# Shaping a minibinder for a putative DNA glycosylase

The target is a putative 3-methyladenine DNA glycosylase, or possibly one domain of it. Its site spans helices, strands and loops, with acidic residues bordering a hydrophobic patch.

Target sequence: MAKRLGRRILSQPAVILAPQLLGKLLCRRTGQGILKYRIMETECYYGEEDTACHASKGKTQRTKVLYEKGGTSYVYLCYGMHCLFNVVSGKEGHPEAVLIRGVTGYNGPGKLTRAMKIDRSLNGEDMAGSRELWLEDDGCRPLYVTAKRVGIDYATEEYRDILWRFIVDDGRYKPAK

Starting binder, 63 residues: YEDIDERDLKEFFKILKPQLKDAKKKNDSKIEKQYRILYKIFVEVFGRSVDITFEEFKKLFKV

In silico complex, binder last:
Amino acid sequence: MAKRLGRRILSQPAVILAPQLLGKLLCRRTGQGILKYRIMETECYYGEEDTACHASKGKTQRTKVLYEKGGTSYVYLCYGMHCLFNVVSGKEGHPEAVLIRGVTGYNGPGKLTRAMKIDRSLNGEDMAGSRELWLEDDGCRPLYVTAKRVGIDYATEEYRDILWRFIVDDGRYKPAK
Amino acid sequence: YEDIDERDLKEFFKILKPQLKDAKKKNDSKIEKQYRILYKIFVEVFGRSVDITFEEFKKLFKV
Repeated sequence: MAKRLGRRILSQPAVILAPQLLGKLLCRRTGQGILKYRIMETECYYGEEDTACHASKGKTQRTKVLYEKGGTSYVYLCYGMHCLFNVVSGKEGHPEAVLIRGVTGYNGPGKLTRAMKIDRSLNGEDMAGSRELWLEDDGCRPLYVTAKRVGIDYATEEYRDILWRFIVDDGRYKPAK
Repeated sequence: YEDIDERDLKEFFKILKPQLKDAKKKNDSKIEKQYRILYKIFVEVFGRSVDITFEEFKKLFKV
């Protein structure tokens, strides 16, 4: 019934993958079993030209994961408090990713990683083959709305304004904003 | 971006349209830069297969 997302799907451009991940199940193996939560909110980050993307400052020790093949996890610590989880997309060498901002029950990017025990030990994990962290498609195709990305006031106007945040519109999921 | 065909192109535009502000307002200069962002991505993905100008690209969003 549910099918694991593989390299082909995860290598699509982030502008395509970000809305497509809505309704997919984010899966995490823990010592207590496998956690599965439905993705409800995503953001697209696309290339070195995207002034909101970490890669706009070039390839560094922190950002080198963004240049990996599609399906690679990018996990970083924000404000010293919260891990943020991204799915690297596109082709190897082109930095782009989809940030997972919310899942059913957890409407914040730090809330969901805490709930799912996702931390920097998973940074660089190849989700196309990982037994620890992966994505599944069970056929859910939710309606969604678009919005500006969150927390990017430093970006140039065109990247602040483009609607690269995707939010399931089911009357129940409420983004934290 | 391998194996792109005409069907993939239609799906690409269907997914892209909501990523711009309301495009119903013809010649809205505020979204011109956003069109250029998406056009650059389009050329990166389809440039070997489809050769359209920026103005032709913008027209695809207004239909």

Every structure and binding outcome here is computed, and nothing is measured. Swaps always refer to the binder, and each variant is compared with its parent, the best design so far.

## 1. D8L + P18K + V45L

D8 has no steady contact, P18's backbone hydrogen-bonds to target T146, and V45 grazes target P13. What does replacing them do?

The variant is predicted to bind more tightly and becomes the parent. The pose shifts, with L8 against target Q12 and I16, K18 against target Y144, and L45 against target P13. Broader packing may explain the gain, though no swap is isolated.

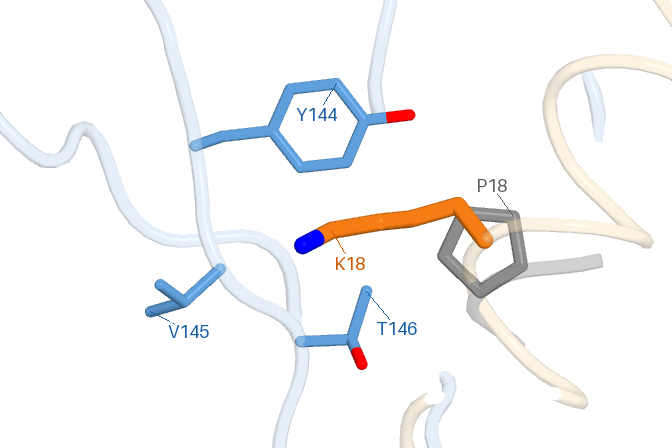
P18K near target Y144, V145 and T146, with the old side chain gray, the new orange and the target blue. These views use one predicted model apiece and draw its polar contacts as dashes; the description keeps to bonds found in a majority of the models.

## 2. Q19A + A23F

Q19 hydrogen-bonds to the backbone of target L163 and touches target F166, while A23 brushes target L163. What if one shrinks and the other grows?

Predicted binding weakens. F23 reaches target D161 and L163, but A19 makes little contact, so losing glutamine's interactions may outweigh the added packing.

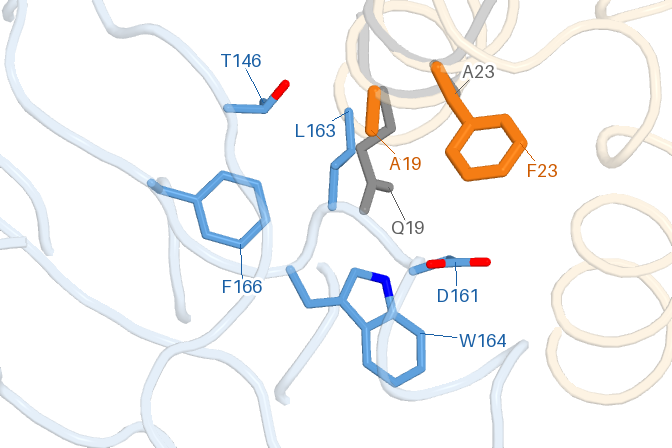
Q19A and A23F near target D161, L163 and F166.

## 3. L8V + I15T + I37W

L8 touches target Q12 and I16, I15 meets target I16 and P19, and I37 nestles among target E158, Y159, I162 and W164. How does resizing them fare?

This variant is predicted to bind far more weakly. No reliable pose emerges, so contacts cannot explain why.

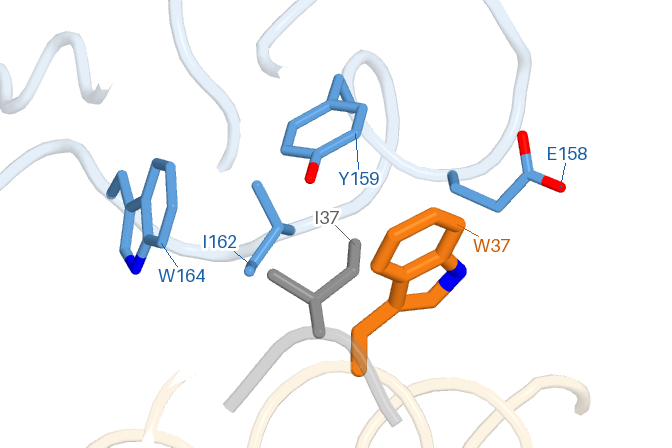
I37W with target E158, Y159, I162 and W164.

## 4. K30Y + Q34D + I37M

K30, in a loop, pairs with target E157 and D161, while Q34 and I37 on helix 2 share target I162. What follows from changing all three?

The design is expected to bind more weakly. Y30 meets target I162 and L163, D34 skims target E158, and M37 keeps only target Y159 and I162. Lost salt bridges and thinner packing could both contribute.

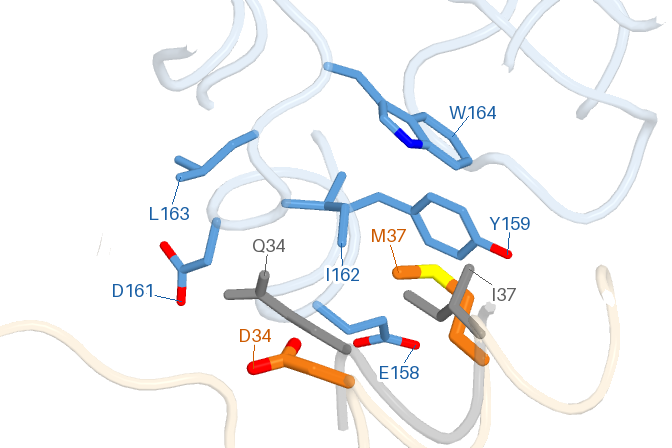
I37M and Q34D near target E158, Y159, I162 and W164.

## 5. I37L + E44F

I37 lies on the hydrophobic patch, and E44 sits near the similarly charged target E49. How do leucine and phenylalanine compare?

Together they are predicted to bind much more weakly. F44 finds target H94, but L37 loses target E158 and W164. Isoleucine's particular branching may fit this spot better.

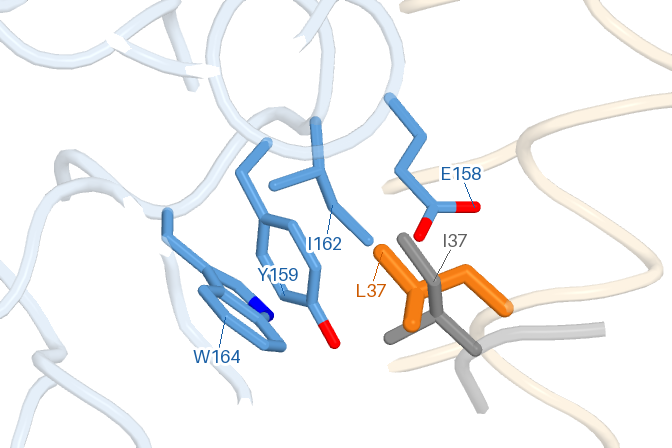
I37L beside target E158, Y159, I162 and W164.

## 6. E11N + F12E + L45D

E11 grazes target I16 and Q20, F12 covers target V15 and I16, and L45 rests on target P13. What do polar replacements bring?

They bring weaker predicted binding. E12 loses target V15, and D45 lies against target Y46, near target E96. Reduced hydrophobic cover and charge repulsion are plausible causes.

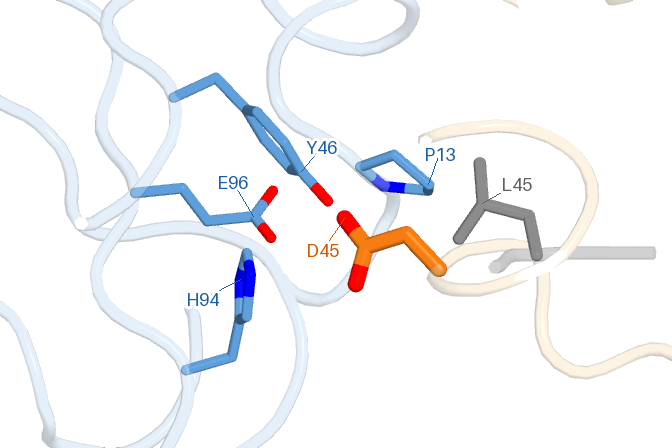
L45D with target P13, Y46, H94 and E96.

## 7. R7K + Q19K

R7 hydrogen-bonds to target Q12, and Q19 to the backbone of target L163. What happens with lysine at both?

Modelled binding is far weaker. The binder cannot be placed with confidence, leaving the cause open.

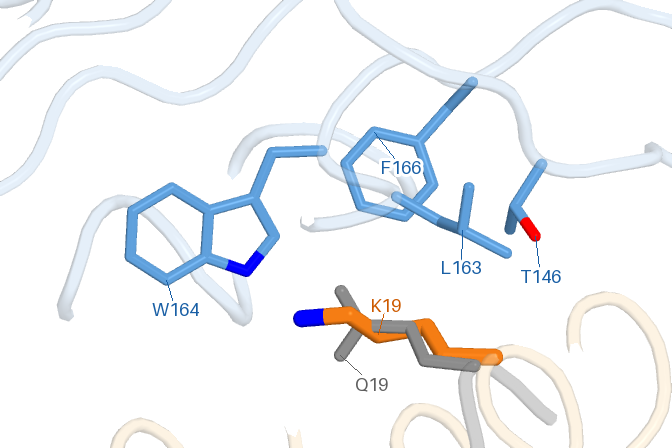
Q19K near target T146, L163, W164 and F166.

## 8. R7L + D22S + K30R

R7 bonds to target Q12, D22 to target T146, and K30 to target E157 and D161. How does altering these polar links play out?

The variant is predicted to bind more weakly. S22 retains the hydrogen bond, but L7 has no steady partner and R30 pairs only with target D161. Either loss might matter.

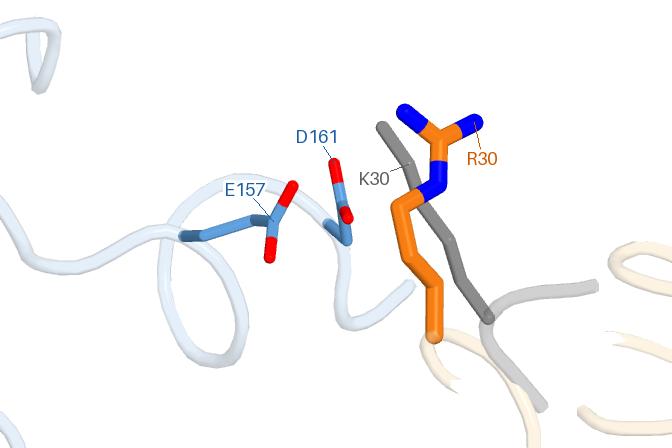
K30R beside target E157 and D161.

## 9. K30M + I41M

K30 holds its salt bridges, and I41 on helix 2 contacts target V15, Y46 and W164. What do two methionines change?

Predicted binding is about the same, and the parent stays. M41 keeps the same neighbours while M30 loses contact, suggesting that the salt bridges are dispensable or offset by new packing elsewhere.

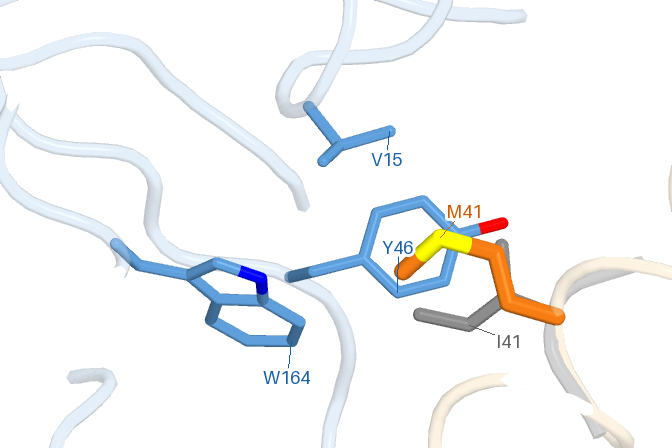
I41M among target V15, Y46 and W164.

## 10. E2S + A23F

E2 has no steady partner, and A23 on helix 1 only brushes target L163. What comes of this pairing?

It is predicted to bind more tightly and becomes the parent. S2 stays unengaged, while F23 lies against target D161 and L163. The ring probably helps, which would implicate Q19A in variant 2, although neither swap is tested alone.

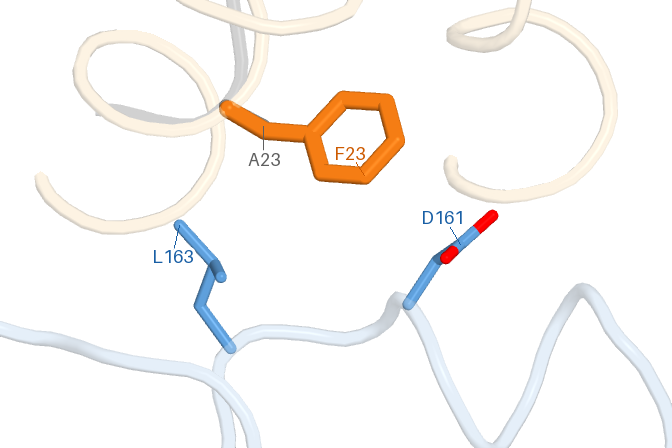
A23F next to target D161 and L163.

## 11. D22E + D51K

D22 hydrogen-bonds to target T146, while the loop residue D51 makes no lasting contact. What if the first lengthens and the second reverses charge?

Predicted binding tightens, and both swaps carry forward. E22 keeps the bond and adds packing and a backbone hydrogen bond with target T146. Extra reach is a likely reason, though K51 could contribute without touching the target.

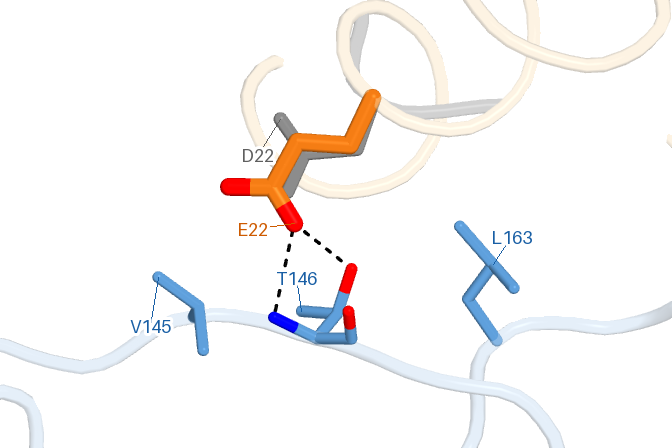
D22E near target V145, T146 and L163.

## 12. I37R + L45R

I37 contacts target E158, Y159, I162 and W164, and L45 meets target P13. How does the site receive two arginines?

The variant is expected to bind far more weakly. R37 forms a salt bridge with target E158, and R45 with target E96, but R37 loses target I162 and W164. The new charge pairs apparently cannot replace hydrophobic packing.

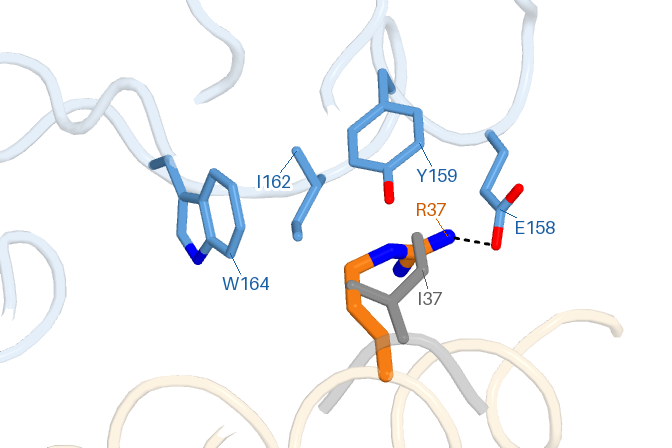
I37R among target E158, Y159, I162 and W164.

## 13. K30M + L38Q

K30 pairs with target E157 and D161, while L38 now only skims target I162 and W164. Does replacing them matter?

Computed binding hardly changes, so the parent remains. M30 and Q38 lightly touch the same neighbours, again suggesting that these salt bridges are optional.

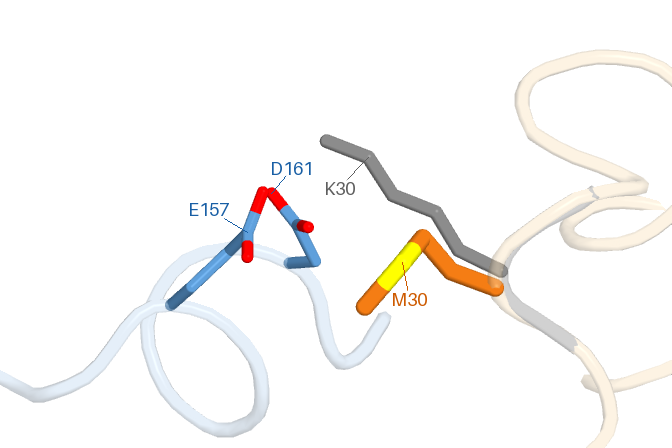
K30M near target E157 and D161.

## 14. F12Y + I15K + K30R

F12 and I15 together cover target V15, I16 and P19, and K30 faces target E157 and D161. Where do these swaps lead?

They lead to much weaker predicted binding, although all three positions keep their partners. Placing K15's charge on a nonpolar surface may be costly, as may R30's approach to target K148.

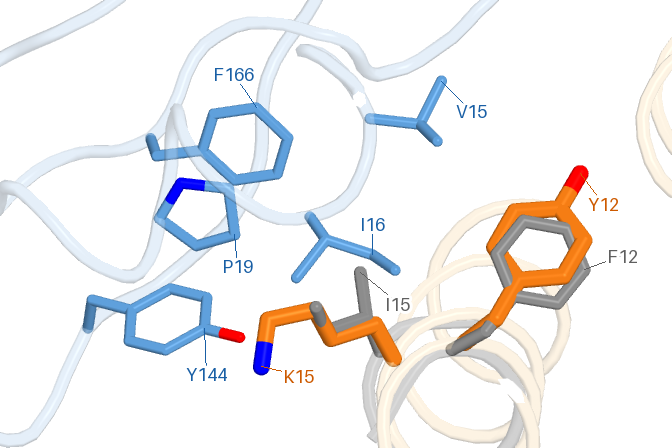
I15K and F12Y by target V15, I16 and P19.

## 15. Q19D + I41K

Q19 now rests on target L163, and I41 on target V15, Y46 and W164. What does charge do here?

The design is predicted to bind far more weakly. D19 keeps its neighbour, while K41 bonds to target Y46 and E49 but leaves target V15 and W164. Uncovering those hydrophobic residues probably contributes.

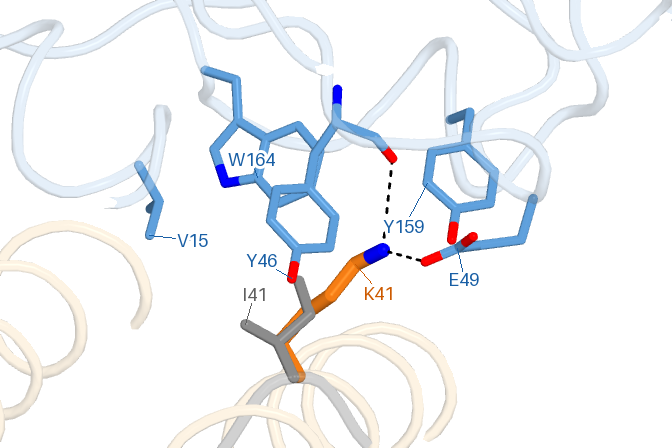
I41K with target V15, Y46, E49 and W164.

## 16. I15Y + Q19R

I15 touches target I16 and P19, and Q19 meets target L163. How do larger side chains fare?

Expected binding weakens sharply. Y15 leaves target P19 and hydrogen-bonds to target W164, R19 moves to target T146 and F166, and binder K18 loses target Y144. The added bulk may unsettle helix 1.

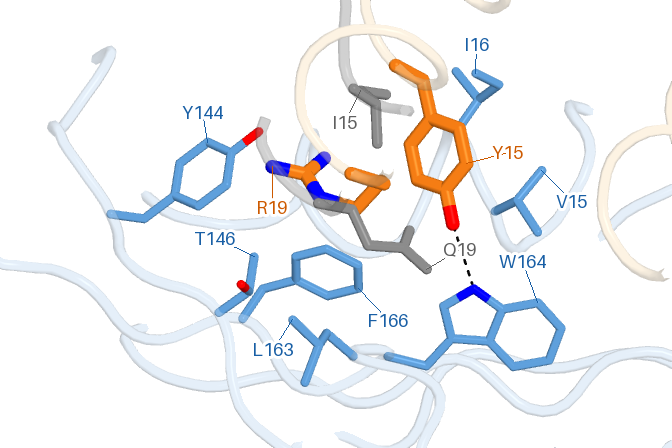
I15Y and Q19R near target I16, T146, W164 and F166.

## What the predictions favor

Variant 11 is the best design, carrying E2S + D8L + P18K + D22E + A23F + V45L + D51K. It is predicted to bind far more tightly than the start, with a confidently modelled interface.

Final sequence: YSDIDERLLKEFFKILKKQLKEFKKKNDSKIEKQYRILYKIFVELFGRSVKITFEEFKKLFKV

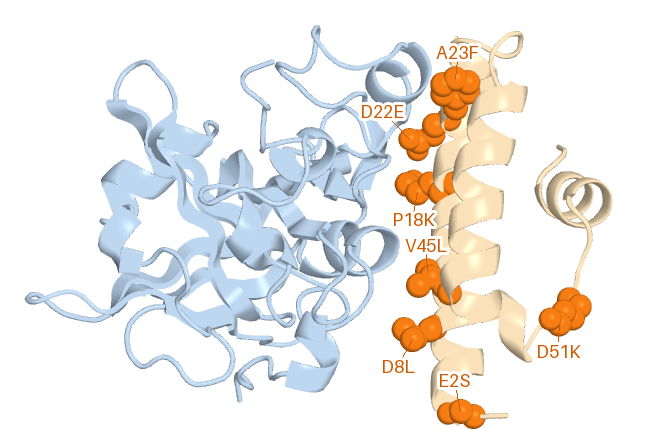
The final complex, with the target pale blue, the binder pale orange and side chains changed from the start as orange spheres.

The predictions favor a hydrophobic centre, with binder F12, I15, I37 and I41 covering target V15, I16, Y46, Y159, I162 and W164. Leucines at binder positions 8 and 45 extend that surface, and methionine appears tolerated at 41.

Along helix 1, they favor K18 against target Y144, glutamine at 19, a glutamate at 22 reaching target T146, and an aromatic ring at 23 over target L163. Binder K30's salt bridges seem less important.

They disfavor charges at the hydrophobic positions, even where new salt bridges form. Every variant replacing binder I15, Q19 or I37 is predicted to bind more weakly, so these are best kept, though each is only ever swapped alongside other residues.